Minibinder designs against CutA

The target is the divalent-cation tolerance protein CutA from Enterobacterales.

Target sequence: MIRKNQITTKQGIVIIICSVPDDERHTGIKIAKHLLNNKFAACVTILPNAISLYNWQDKLQQTNEIQLLIKTHVSLQQTIFEQIKTYHSYHIPELLSIAVTDIEHEYLLWILSSLVKLT

Starting design, a 72-residue minibinder: HHHHHRSKKAKRRAKNKSKARTANREIREVERQIARLEAKGSPESRERIENLREQLESFRQVRQVYLEKIAQ

Every structure and binding outcome described here is a computed prediction, with no measurement behind it.

The first candidate makes the substitution A23L in the binder's first helix, where alanine only grazes the target's L109. With A23L in place, predicted binding falls, and the starting design is kept. The variant cannot be placed reliably on the target. Leucine may simply need more room than this spot offers.

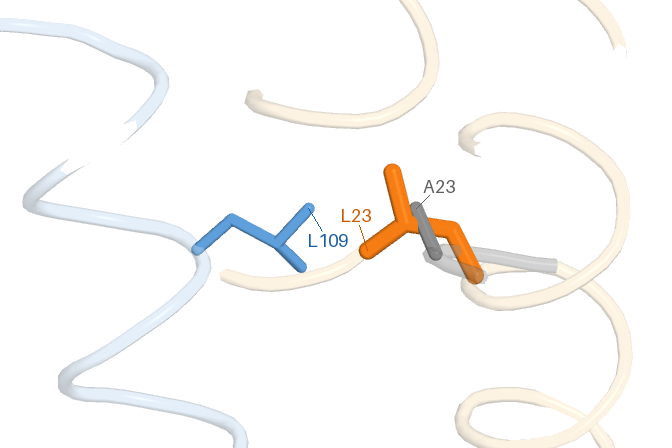
A23L beside the target's L109, with the old side chain in gray, the new one in orange and target residues in blue. Each close-up shows one of several predicted models, with close polar atoms joined by dashes; the discussion ignores those that don't recur across predictions.

In the binder's second helix, V65I lengthens a valine that rests against the target's H105. Predicted affinity stands about level with that of the starting design, which is retained. Isoleucine keeps the H105 contact, and the binder's F59 now reaches the target's S113, but the extra carbon brings no evident gain.

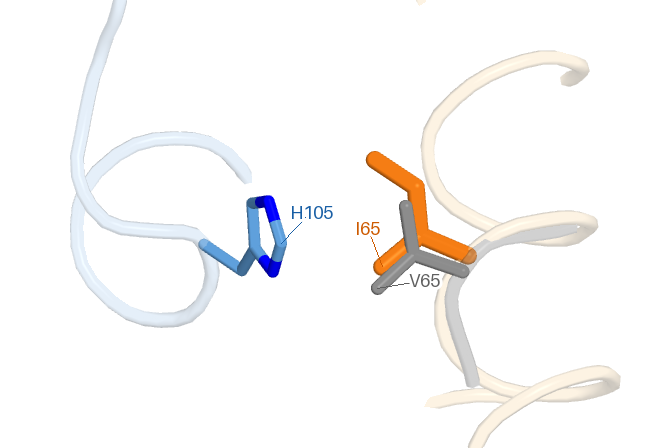
V65I with the target's H105.

V30K replaces a first-helix valine that lies against the target's K117. The variant is modelled as a compromised binder and is dropped. It yields no trustworthy complex, though a plausible cause is that it trades a small nonpolar group for a positive charge next to another lysine.

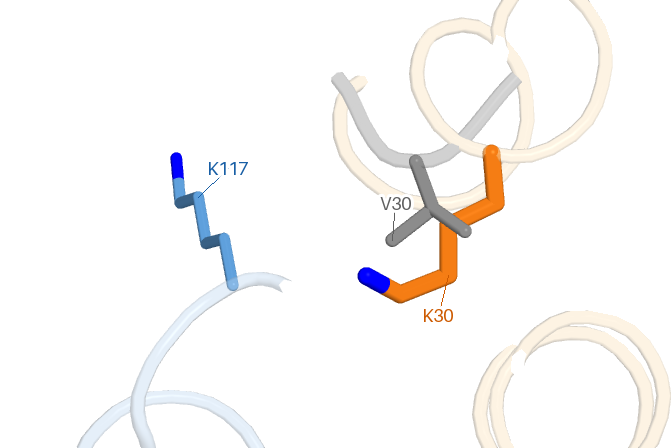
V30K with the target's K117.

S58A removes the hydroxyl from a second-helix serine that hydrogen bonds to the target's H73 and Q11 backbone and touches its L112. The binder bearing S58A is predicted to stick less well than the starting design, so serine stays. The variant's position on the target is uncertain, which suggests that the hydroxyl's bonds help locate this helix.

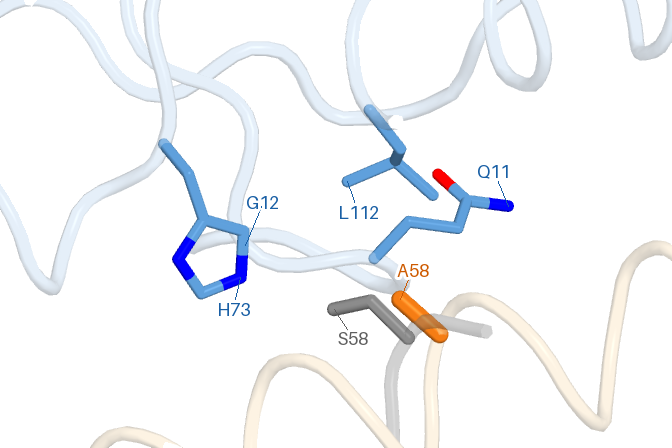
S58A with the target's Q11, G12, H73 and L112.

Q55I changes a second-helix glutamine that leans on the target's H73 and hydrogen bonds to its S75. Relative to the starting design, Q55I strengthens the predicted association, and this becomes the best design so far. Isoleucine gives up the hydrogen bond, keeps H73 and reaches the target's V116. The surrounding interface shifts too: the binder's V30 and Q33 engage the target's V116, and its N51 meets the target's L76. Meanwhile the binder's E26 and F59 lose their links to the target's K117, and its V62 leaves the target's L109. A nonpolar side chain probably suits this leucine- and valine-rich surroundings better than an amide does.

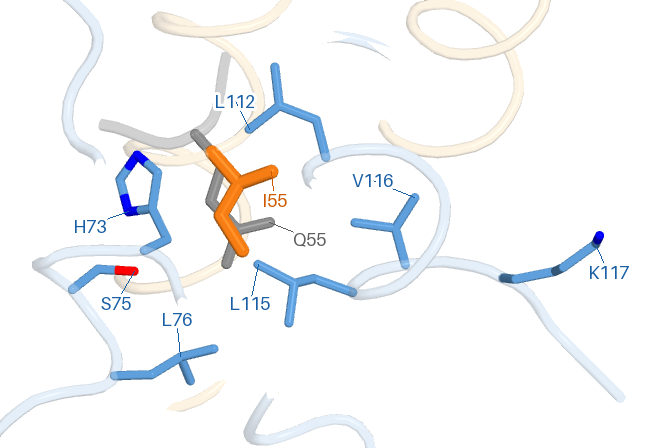
Q55I among target residues including H73, S75, L76 and V116.

Farther along the second helix, Y66F alters a tyrosine that contacts the target's H105 and hydrogen bonds to its E106 backbone. In the modelled complex, Y66F is an affinity-enhancing substitution, and it is carried forward alongside Q55I. Phenylalanine lies against both H105 and E106. The ring appears to be the useful part, and the hydroxyl's bond may not have repaid the cost of shedding water.

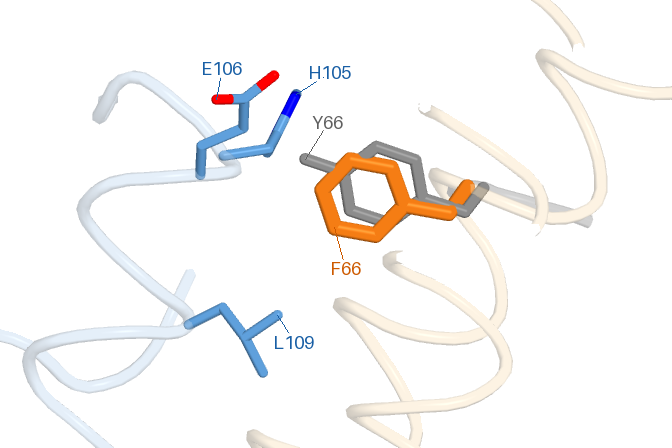
Y66F with the target's H105, E106 and L109.

E26M replaces a first-helix glutamate that now hydrogen bonds to the target's S113. With E26M in place, predicted binding rises, and it joins Q55I and Y66F in the best design so far. Methionine stretches across the target's S113, V116 and L118, where a helix gives way to the terminal loop. The binder's F59 gains contact with the target's S113, and its I55 loses the target's V116. The binder's Q33 moves its hydrogen bond from the target's V116 backbone to that of K117 and leaves L118. A flexible, uncharged chain likely covers this largely hydrophobic patch better than a carboxylate can.

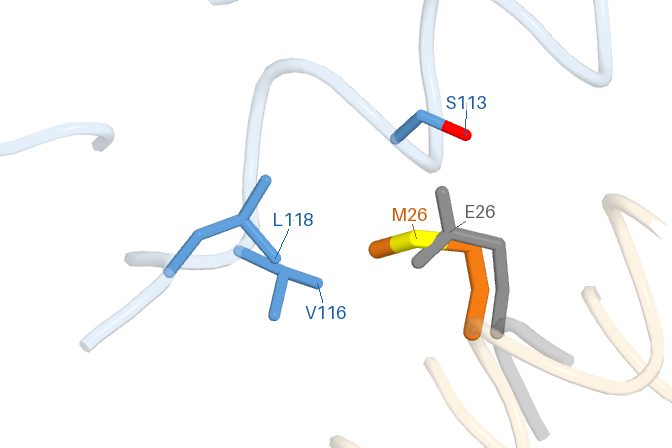
E26M with the target's S113, V116 and L118.

F59N substitutes a second-helix phenylalanine that nestles among the target's L109, L112, S113 and V116. Predicted affinity stands far below that of the best design so far, and phenylalanine is kept. No dependable binding arrangement emerges. A short polar amide presumably cannot replace the broad nonpolar surface that the ring supplies.

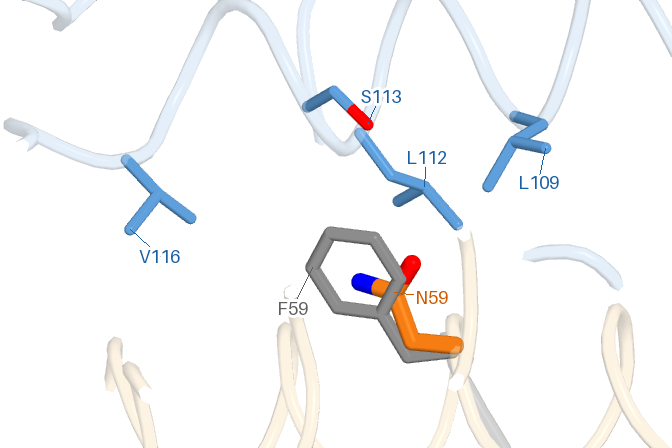
F59N, overlaid on the earlier design's pose, with the target's L109, L112, S113 and V116.

I55Y puts tyrosine in place of the binder's isoleucine, which at this stage contacts the target's H73. The variant is predicted to be a severely compromised binder and is discarded. It does not settle into a credible complex, perhaps because the rigid ring is too large for the space.

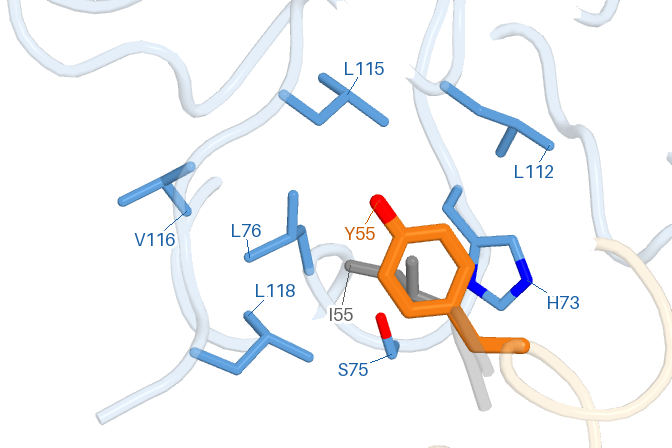
I55Y among target residues including H73, S75, L76 and V116.

I55T exchanges the same isoleucine, against the target's H73, for threonine. The binder bearing I55T is expected to stick far worse than the best design so far, which is retained. Threonine hydrogen bonds to the target's S75 but loses H73. The binder's N51 gains a bond to the target's S75 backbone and leaves L76, while its E47 loses a bond to the target's T79. As with the original glutamine, bonding to S75 seems a poor substitute for nonpolar bulk.

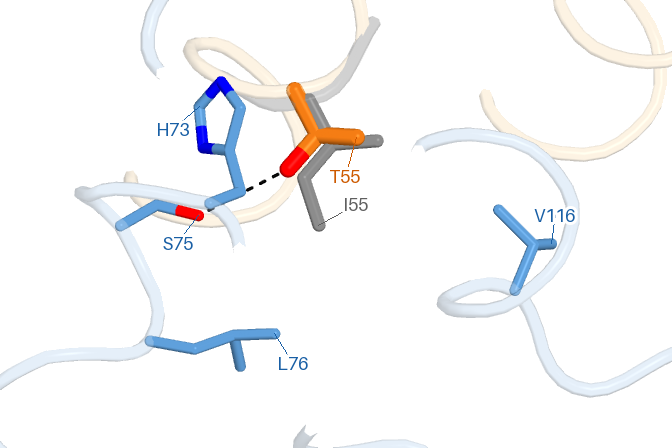
I55T with the target's H73, S75, L76 and V116.

I55A cuts the isoleucine beside the target's H73 back to a methyl group. Relative to the best design so far, it greatly weakens the predicted association and is not adopted. Alanine only brushes H73, the binder's V62 swaps the target's H105 for L109, and the bond from the binder's E47 to the target's T79 disappears. Taken together, the variants at position 55 suggest a need for a medium-sized hydrophobic side chain: alanine looks too small, tyrosine too large, and glutamine and threonine too polar.

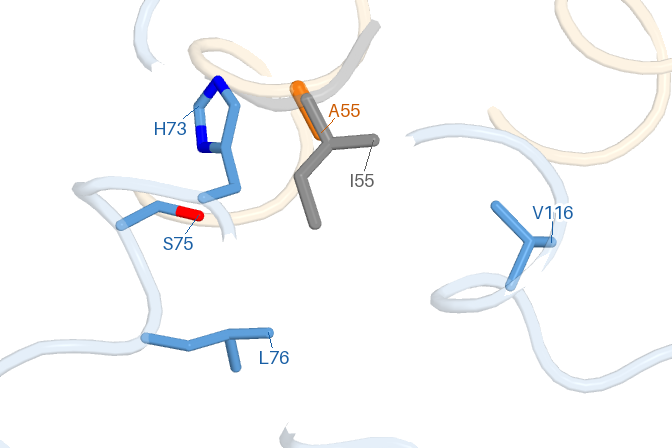
I55A with the target's H73, S75, L76 and V116.

N51A shortens a second-helix asparagine that touches the target's S75 and L76 and bonds to S75 through its own backbone. In the modelled complex, N51A is roughly affinity-neutral and is not carried forward. Alanine keeps both interactions with S75 but loses L76, and the binder's E47 again releases the target's T79. A backbone bond needs no particular side chain, which may explain the tolerance.

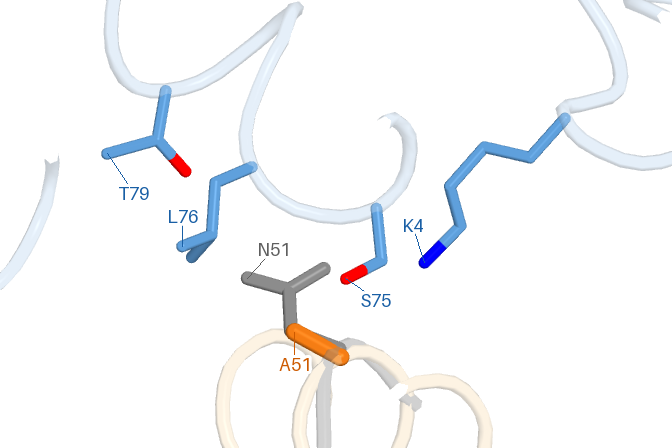
N51A with the target's K4, S75, L76 and T79.

K15R replaces a first-helix lysine that lies along the target's E106 and forms a salt bridge with it. With K15R in place, predicted binding stays about level, and lysine is retained. Arginine preserves the salt bridge without the accompanying packing, and the binder's E47 bond to the target's T79 lapses. Either positive residue appears to serve.

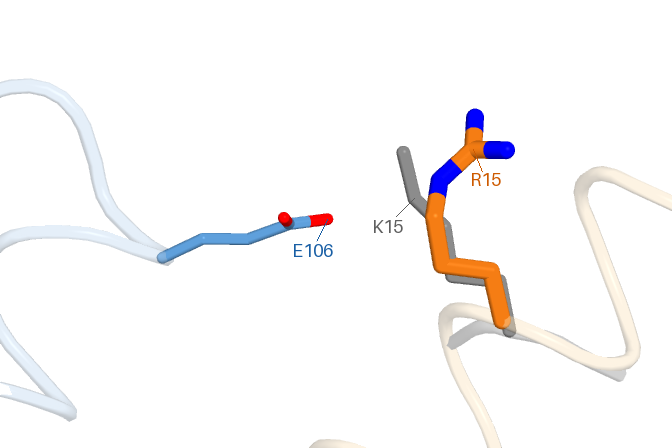
K15R with the target's E106.

E47R reverses the charge of the second-helix glutamate that hydrogen bonds to the target's T79. Predicted affinity stands roughly level with that of the best design so far, which is unchanged. Arginine keeps the T79 bond and adds a salt bridge to the target's E82. The added pairing brings no clear benefit, possibly because water competes for charges at the interface edge.

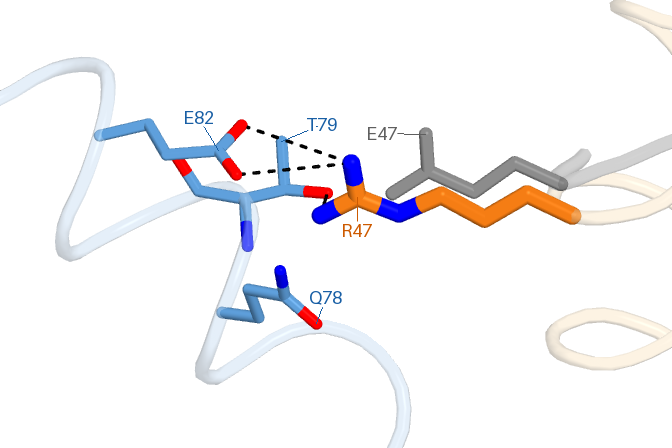
E47R with the target's Q78, T79 and E82.

E54A trims a second-helix glutamate that rests on the target's S75. The variant is modelled as about equivalent to the best design so far and is left aside. Alanine makes only glancing contact with the target's H73 and S75, and the binder's E47 loses its bond to the target's T79. The glutamate side chain seems to contribute little.

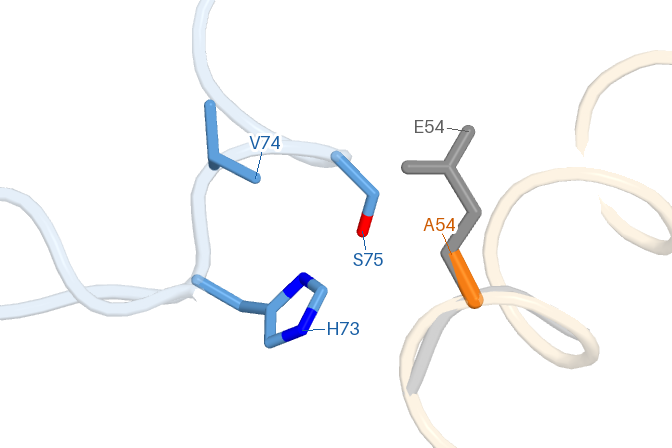
E54A with the target's H73, V74 and S75.

R48V changes a second-helix arginine that only skims the target's L76 and L115. The binder bearing R48V is predicted to stick about as well as the best design so far, so arginine stays. Valine makes no lasting target contact, and the binder's E47 bond to the target's T79 is absent. There was probably little at position 48 to lose.

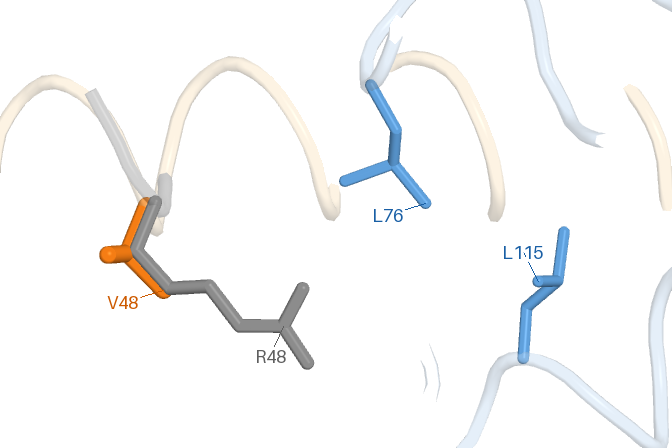
R48V with the target's L76 and L115.

E54Q removes the charge from the binder's glutamate against the target's S75. Relative to the best design so far, it leaves the predicted association essentially unaltered and is not kept. Glutamine maintains the S75 contact, while the binder's E47 once more lets go of the target's T79. Together with E54A, this implies that neither charge nor length matters much here.

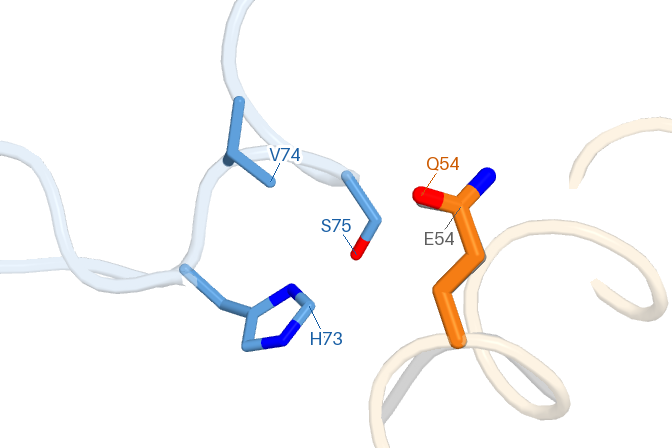
E54Q with the target's H73, V74 and S75.

The best design overall carries E26M, Q55I and Y66F. It is predicted to bind far better than the starting design, and its interface is modelled with confidence.

Final sequence: HHHHHRSKKAKRRAKNKSKARTANRMIREVERQIARLEAKGSPESRERIENLREILESFRQVRQVFLEKIAQ

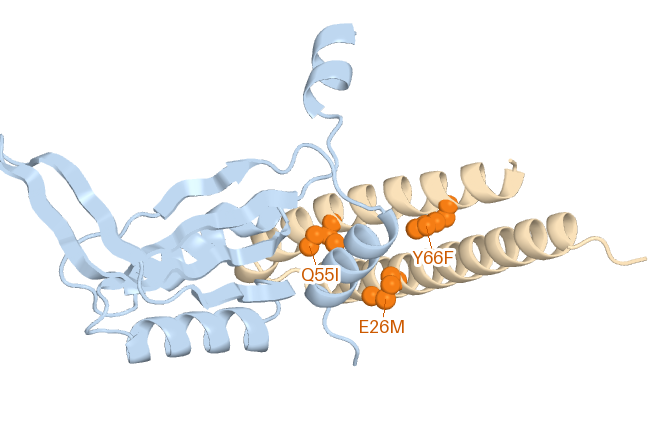
The whole final complex, with the target in pale blue, the binder in pale orange and the side chains that differ from the start as orange spheres.

For this target, the predictions favor well-fitted nonpolar side chains along the stretch from its H105 to L118 and beside its H73. On the binder, that means phenylalanine at 59 against the target's L109, L112, S113 and V116, methionine at 26 over its S113, V116 and L118, isoleucine at 55 beside its H73, and phenylalanine rather than tyrosine at 66 against its H105, E106 and L109. The polar side chain with the clearest support is the binder's S58, which hydrogen bonds to the target's H73.

The predictions disfavor leucine at binder position 23, lysine at 30, alanine at 58, asparagine at 59, and tiny, polar or bulky aromatic residues at 55. Binder positions 15, 47, 48, 51, 54 and 65 tolerate the substitutions tried without clear gain. Each predicted improvement gives up a side-chain hydrogen bond for nonpolar contact, so the modelled target rewards snug hydrophobic coverage, with the S58 hydroxyl left in place, more than extra polar links at the rim.